The starting design is a 74-residue helical minibinder, set against a mismatch-specific DNA glycosylase from Bacillota. The structures and binding effects described here all come from prediction, not from measurement.

Target sequence: MTSELIIPNLLSDHLKILFVGINPGLRSAAVGHHFAGYSNRFWRLLADCGLTEHRLTAAQDSCLLNYDFGITNIVARASANAAELSRAEFEAGAEAFLALIQQHRPRIIAYLGKDSYRYVGKKRNFSWGIQPSSVFAFSLDFVLPNPSGLNRMPYQEQLYWYQQVKFRLDQTNSSPD

Starting binder sequence: SMVAVMMQDLDPLANFLQDSETKADFLRLAAELRRAVAAGTASDDSAVFQRLPNFVDRALRQQQREQLRRERRQ

Structure prediction before any mutation:
Amino acid sequence: MTSELIIPNLLSDHLKILFVGINPGLRSAAVGHHFAGYSNRFWRLLADCGLTEHRLTAAQDSCLLNYDFGITNIVARASANAAELSRAEFEAGAEAFLALIQQHRPRIIAYLGKDSYRYVGKKRNFSWGIQPSSVFAFSLDFVLPNPSGLNRMPYQEQLYWYQQVKFRLDQTNSSPD
Amino acid sequence: SMVAVMMQDLDPLANFLQDSETKADFLRLAAELRRAVAAGTASDDSAVFQRLPNFVDRALRQQQREQLRRERRQ
């Protein structure tokens, strides 16, 4: 009876940003921390785009809650490559994910990769960055490049899209309410 | 640094690996890294630092393949 190692979601009811991955990599599942692959760019991107004050390690993933940022995945099962996931796993994962969003109501949802948003948003044509309409009216949807080391997008292009989240977050903080 | 990241993961990875020969090989590499850190000789260029990520990747892929094979038999 080998149970799957499940990386705990980082969630609260006050999230400014919820980052949504496709599924954990094998090293992330083995160490129990998000985005722990040696070539994963997530933690560097967050620091370089200004969302975190310094570069966190995967072992420090729970420190994101101090920023009111969270992390979840569409599919909980770990794999070496997201391409190994079945359509049925995506569909079941998307259903559970939508229930989580309805419960926690984050202000911004940042989908990491177009595949995660394609299934959740039920859309085939959309661009990187902020979306013209969101799955839930209470959230702003962003689609960002997947930070996996398997992604061939140049780092500077990835950083540009992560910066758009930072710019939007700063505008929200400066708006009178 | 990458050395600091790898040091944080040694115990979790040791606990996760199931195959006894693989675990013993991992523990030998982990001990080499710990000794280099304690001696102040560890760097991103250290031979053990370059060998350990590849070992871990192979070990994790092998363990997942074996787990899937066992699940298909049950």

The binder meets the target with two helices. On helix 1, M2 and M6 lie against target Y38, V5 reaches target T57, and D9 forms a salt bridge with target R27. D9, P12 and L13 surround target V31, while F16 rests on target L5 and A30. On helix 3, P53 touches target Y38 and L60 covers target L26, R27 and A30. Q64 also meets target L26 and hydrogen-bonds to the backbone of target A78. Every swap below is made in the binder.

## Trial 1: V5P + M6D

V5P + M6D is expected to reduce affinity sharply. The variant has no reliable placement, so its contacts cannot be read. Proline may disrupt helix 1, and aspartate puts a charge where methionine lay against target Y38. Either could be responsible.

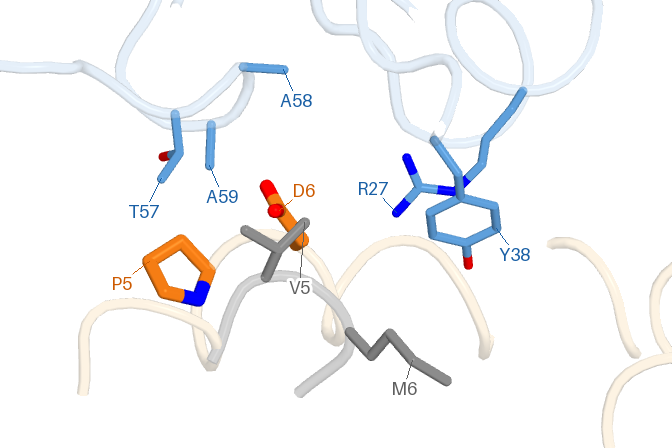
V5P + M6D overlaid on the earlier pose near target R27, Y38 and T57, with old side chains gray, new ones orange and target residues blue. In every panel, a dashed line is a polar contact in that particular model; the text follows the consensus of the predictions, so the two can differ.

## Trial 2: L60F

With L60F, predicted affinity falls steeply, and no dependable pose emerges. Binder L60 sits against L26, R27 and A30 on a target helix. Phenylalanine is also hydrophobic, so the likely problem is shape: a larger, rigid ring may not fit where leucine does.

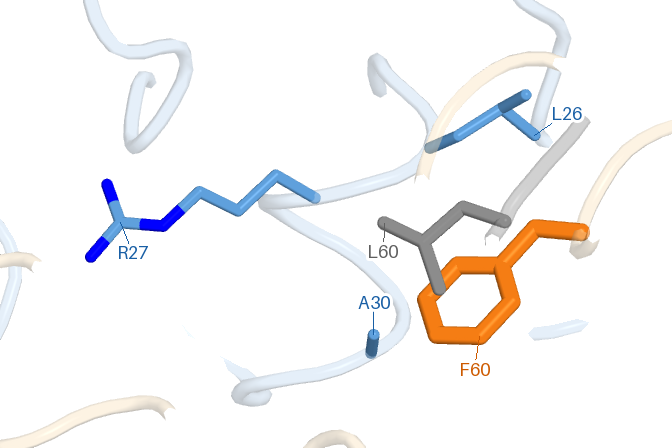
L60F beside target L26, R27 and A30.

## Trial 3: F16Q + Q64R

The modelled interface deteriorates badly with F16Q + Q64R, leaving the binder's position uncertain. One swap removes the ring that covers target L5 and A30. The other puts a long, charged side chain by target L26, not far from target R77. Their effects cannot be separated.

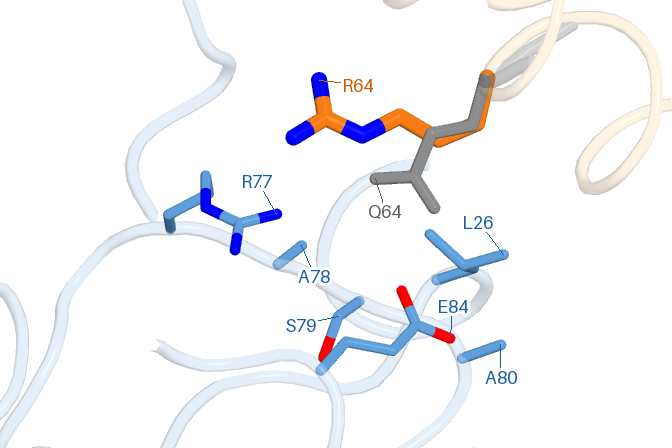
Q64R overlaid on the earlier pose near target L26, R77 and A78.

## Trial 4: P12D

P12D improves predicted binding and becomes the running best. The proline lay against target V31, whereas the aspartate only grazes it. Elsewhere, binder V56 gains contact with target Y38. Removing a proline may let helix 1 settle differently, but the local contacts do not explain the gain.

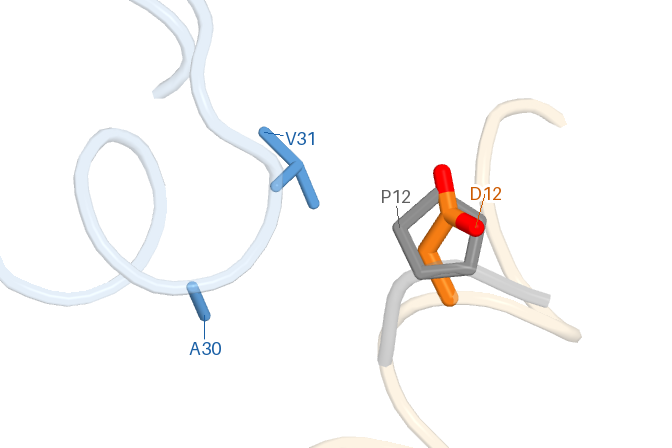
P12D beside target A30 and V31.

## Trial 5: D12P + Q18R + E66D

Predicted binding is greatly reduced by D12P + Q18R + E66D, with no trustworthy pose. Binder D12 only brushes target V31, and neither Q18 in the loop nor E66 on helix 3 holds a target contact. Restoring proline undoes the previous gain, but the starting design docks with that proline, so it seems an incomplete explanation.

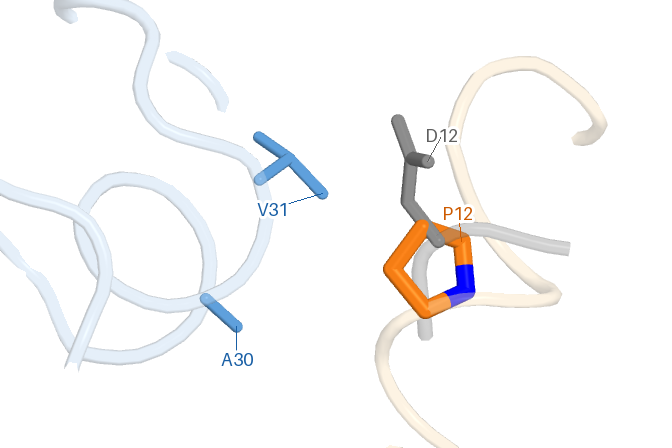
D12P overlaid on the earlier pose near target A30 and V31.

## Trial 6: Q18R

Q18R alone leaves predicted binding essentially unchanged and is not kept. The glutamine had no lasting contact, and the arginine just reaches target T2 and E4. Binder Q8 also meets target T57, and binder Q67 meets target T2. Extra contacts at the rim need not add up to a better design.

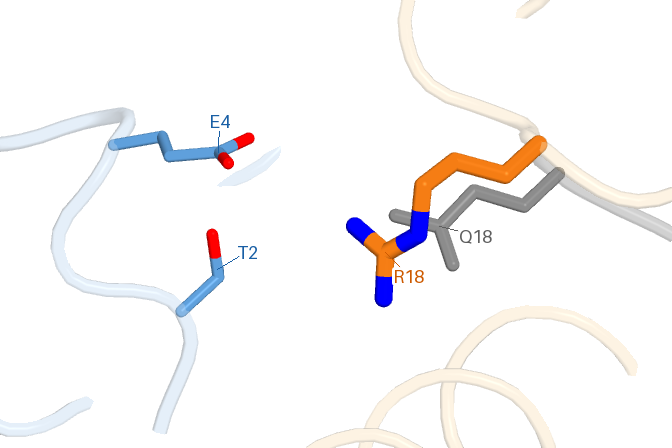
Q18R beside target T2 and E4.

## Trial 7: P53Y + L68F

After P53Y + L68F, predicted affinity drops a long way. No clear docking arrangement remains. Both swaps add aromatic bulk to helix 3, one against target Y38 and one at a position with no steady contact. Crowding near Y38 is plausible, though neither swap is tested alone.

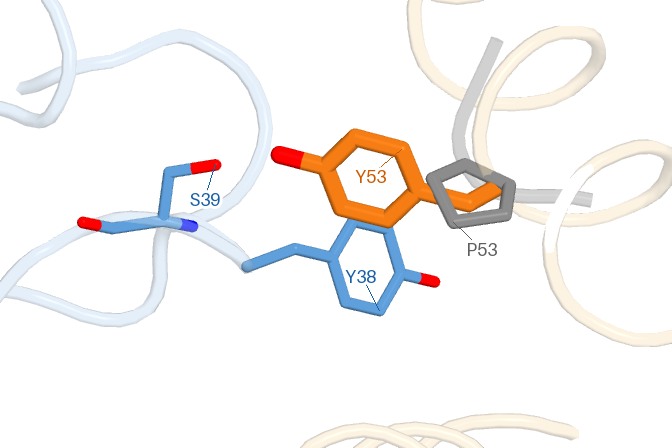
P53Y overlaid on the earlier pose near target Y38 and S39.

## Trial 8: V5Q

V5Q is expected to reduce affinity. In the running best, binder V5 rests against target Y38, while the glutamine only skims target A36, G37 and Y38. In this setting, the swap appears to trade a compact hydrophobic contact for a looser one.

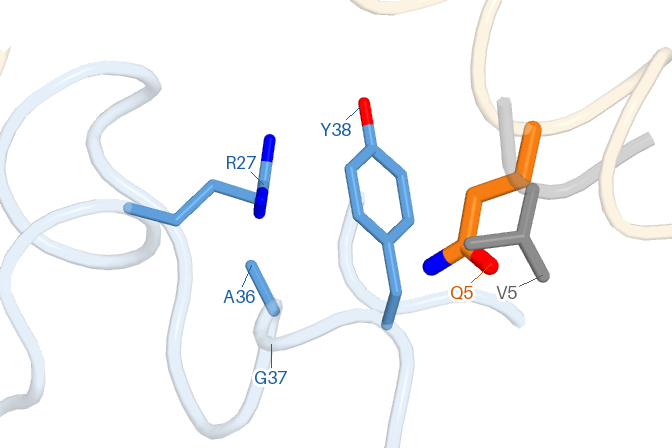
V5Q beside target R27, A36, G37 and Y38.

## Trial 9: P53N

The modelled interface improves with P53N, which joins D12 in the running best. The asparagine keeps the contact with target Y38 and adds a hydrogen bond to target R27. Binder V56 moves from target Y38 to R27, and binder D57 takes over the R27 salt bridge from D9. A hydrogen bond from binder Q8 to target T57 is lost.

Helix 3 now offers the arginine a hydrogen-bond acceptor, a negative charge and a nonpolar surface. That match probably accounts for the gain.

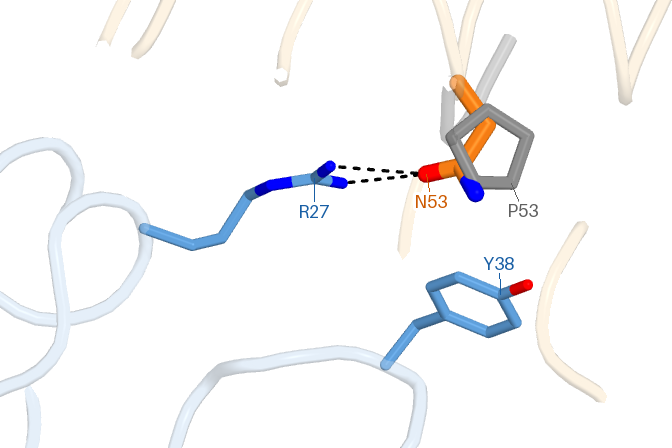
P53N beside target R27 and Y38.

## Trial 10: F16E + R61E + Q63V

F16E + R61E + Q63V brings a large fall in predicted affinity, and the pose becomes unreliable. Glutamates replace both the ring over target L5 and A30 and the arginine against target A80, while Q63 had no regular contact. A charge on the nonpolar patch is a reasonable suspect, but the three swaps are confounded.

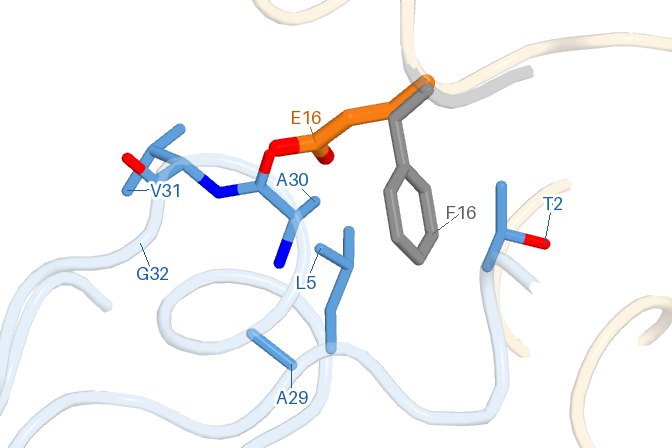
F16E overlaid on the earlier pose near target L5, A29, A30 and V31.

## Trial 11: E66D

Predicted binding is about the same with E66D, so the running best stands. Neither acid holds a contact with the target, and the charge is conserved. Binder N53 loses touch with target Y38 at no evident cost. E66D and Q18R have now each proved neutral alone, so trial 5 may reflect their combination with P12.

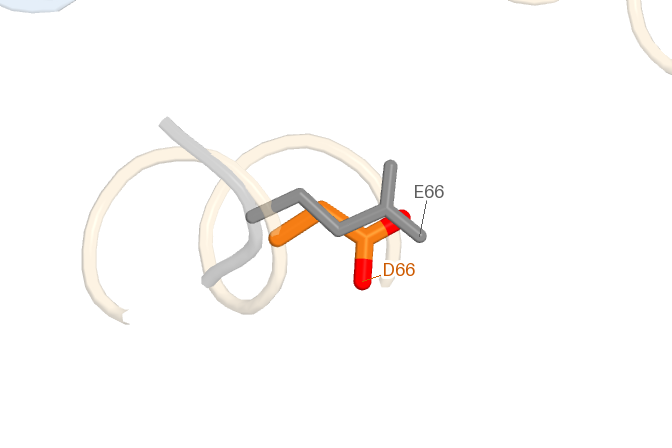
E66D, with no target residue close enough to draw.

## Trial 12: V5Q + Q18R

With V5Q + Q18R, predicted affinity rises substantially, and both swaps are carried forward. Binder V5 had by now lost steady contact, and Q5 reaches target Y38. Binder D9 also gains contact with Y38 as N53 loses it, and binder Q67 meets target T2. R18 has no persistent partner in this model.

Before P53N, V5Q was unfavorable and Q18R neutral. Perhaps the longer glutamine suits the adjusted interface, where valine no longer reaches. The gain could come from that new setting, from the pairing, or from both.

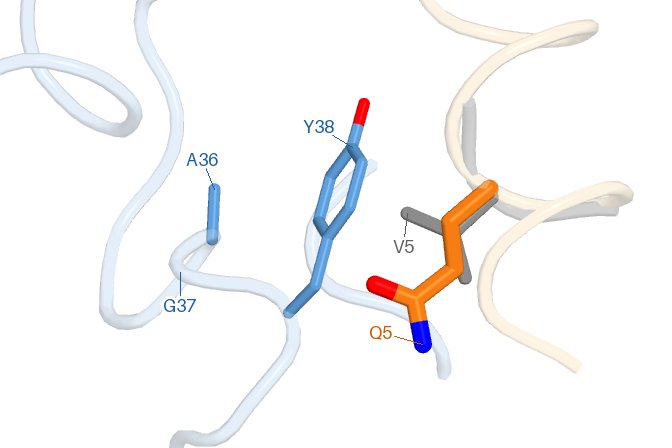
V5Q beside target A36, G37 and Y38.

## Trial 13: F26V

F26V makes the modelled interface deteriorate severely, to the point that no pose can be trusted. Binder F26 lies on helix 2 and has no steady contact with the target. Its large ring may instead support the binder's own core, holding the two contacting helices in place.

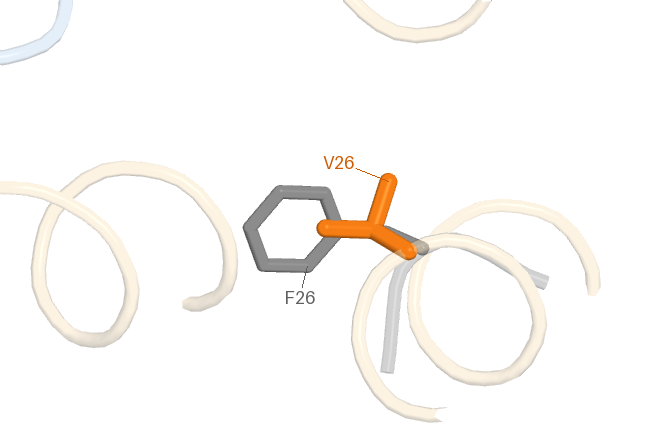
F26V overlaid on the earlier pose, with no target residue close enough to draw.

## Trial 14: D12P + L13I + Q64A

D12P + L13I + Q64A is expected to enhance affinity, and all three enter the running best. P12 lies against target V31, as D12 did just before. I13 only brushes target R27 and V31, where leucine had a firmer contact with V31. A64 stays against target L26 but gives up the hydrogen bond to the A78 backbone. Binder F16 shifts from target L5 to E4.

These contacts offer no clear reason for the gain, and no single swap can claim it. They do show that the backbone hydrogen bond is dispensable here and that proline can be accommodated at position 12.

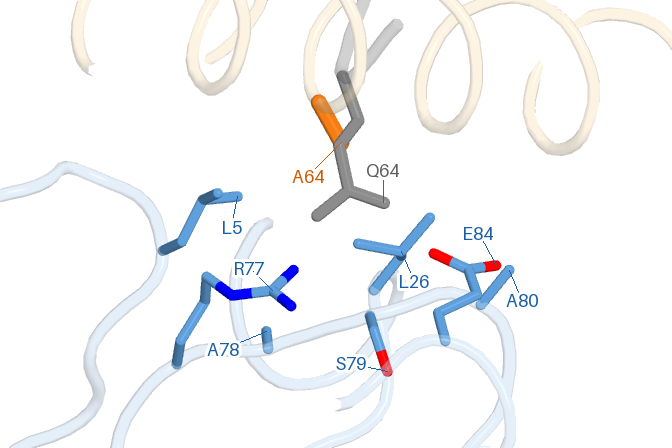
Q64A beside target L5, L26, R77 and A78.

## Trial 15: F16L + F49G

Predicted binding is much reduced with F16L + F49G, and the binder has no well-defined placement. Binder F16 covered target E4, A29 and A30, while F49 only grazed target Y38. Leucine offers less surface than the ring, and glycine may destabilize helix 3. This is the third large loss involving F16, each time alongside other swaps.

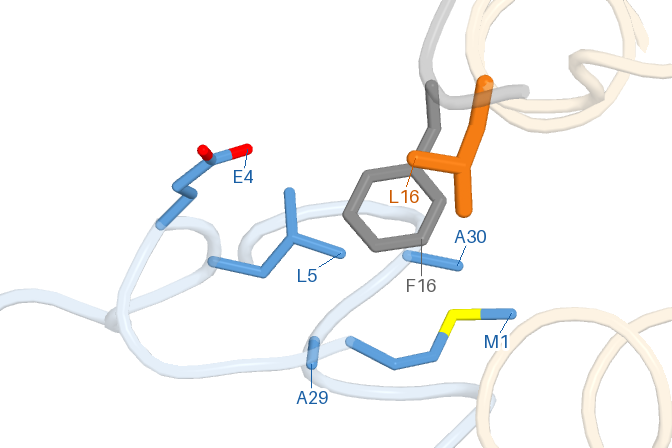
F16L beside target E4, L5, A29 and A30.

## Trial 16: N53L

N53L lowers predicted affinity. Leucine touches target Y38 but cannot make asparagine's hydrogen bond to target R27. Binder V56 and L60 also lose contact with R27, and the D57 salt bridge disappears. This single swap supports the idea that N53 helps organize the contacts around the arginine, which matter more than extra hydrophobic contact with Y38.

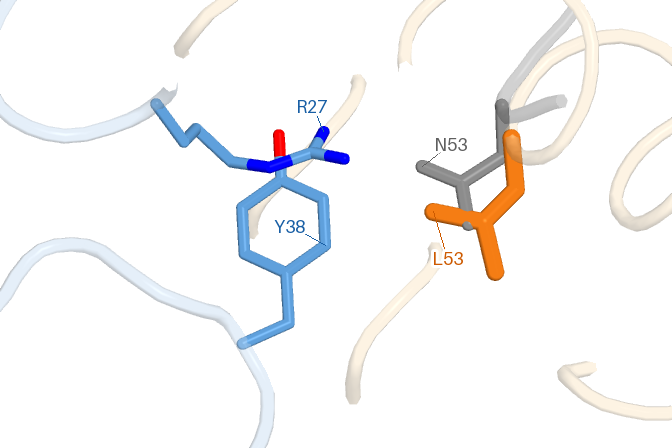
N53L beside target R27 and Y38.

## Trial 17: M6I

M6I makes no real difference to predicted binding and is not adopted. Isoleucine lies against target Y38 as methionine does, although binder F16 loses contact with target A29. Either hydrophobic shape seems able to serve the tyrosine ring.

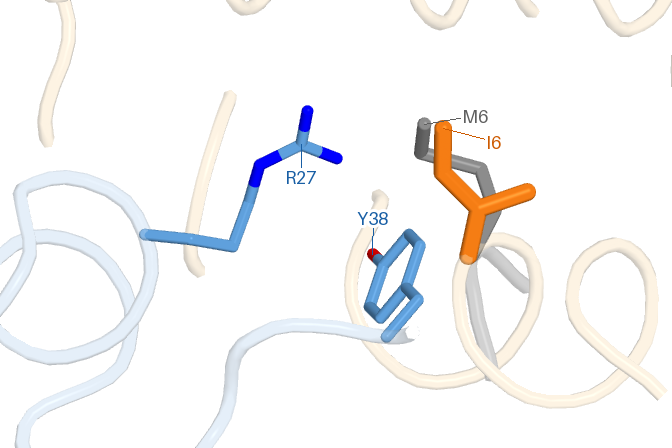
M6I beside target R27 and Y38.

## Trial 18: M2L + V56A + R61E

Predicted affinity falls heavily with M2L + V56A + R61E. The pose shifts, and all three positions lose their target partners: Y38 for M2, R27 for V56 and A80 for R61. Binder D9 leaves target Y38, and binder F16 leaves target E4. The salt bridge that binder R18 makes with E4 in the running best also goes. With the whole binder displaced, the loss cannot be traced to one swap.

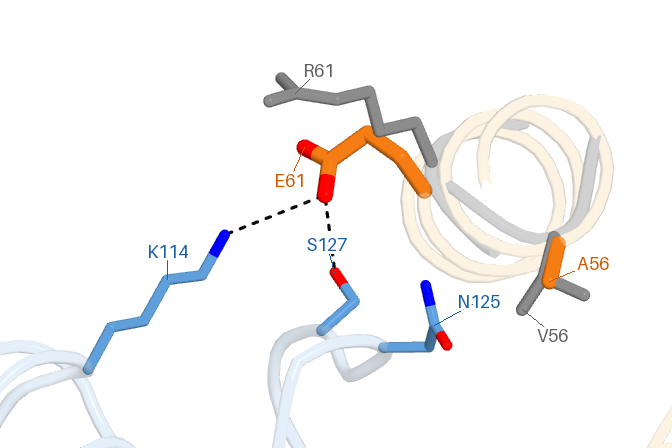
V56A and R61E, with the earlier binder overlaid on the new pose, near target K114, N125 and S127.

## What the target wants

The best design overall comes from trial 14. It differs from the start by V5Q + L13I + Q18R + P53N + Q64A, with position 12 back at proline. Its predicted binding is greatly improved, and its interface is modelled with confidence.

Final binder sequence: SMVAQMMQDLDPIANFLRDSETKADFLRLAAELRRAVAAGTASDDSAVFQRLNNFVDRALRQQAREQLRRERRQ

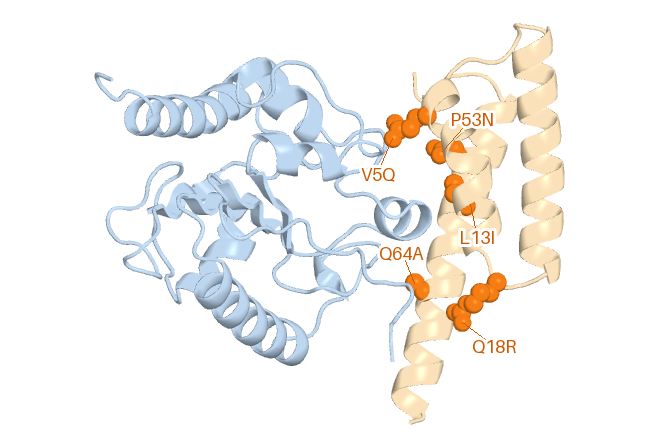
The final complex, with the target pale blue, the binder pale orange and side chains that differ from the start as orange spheres.

The predictions favor surrounding target R27 from helix 3, with a hydrogen-bonding asparagine at binder position 53, an acid at 57, and nonpolar V56 and L60 alongside. Leucine at 60 also covers target L26 and A30. Alanine at 64 is enough to touch L26, while binder R61, Q67 and L68 extend the contact to target A80, L5 and R77, respectively.

On helix 1, they favor enclosing target Y38 with binder M2, Q5, a hydrophobic residue at 6 and a hydrogen bond from D9. The glutamine helps only as tested, together with R18 and with N53 already present. Binder D9 and P12 cover target V31, though the preference at 12 depends on its setting. F16 looks worth keeping over target A29 and A30, next to the salt bridge between binder R18 and target E4.

The clearest things to avoid, by these predictions, are an aromatic ring at binder position 60, leucine in place of N53, and shrinking F26, even though it makes no steady target contact. Replacing F16, reversing the charge at 61, and adding proline at 5 or glycine at 49 also look risky, though that evidence comes only from combined swaps.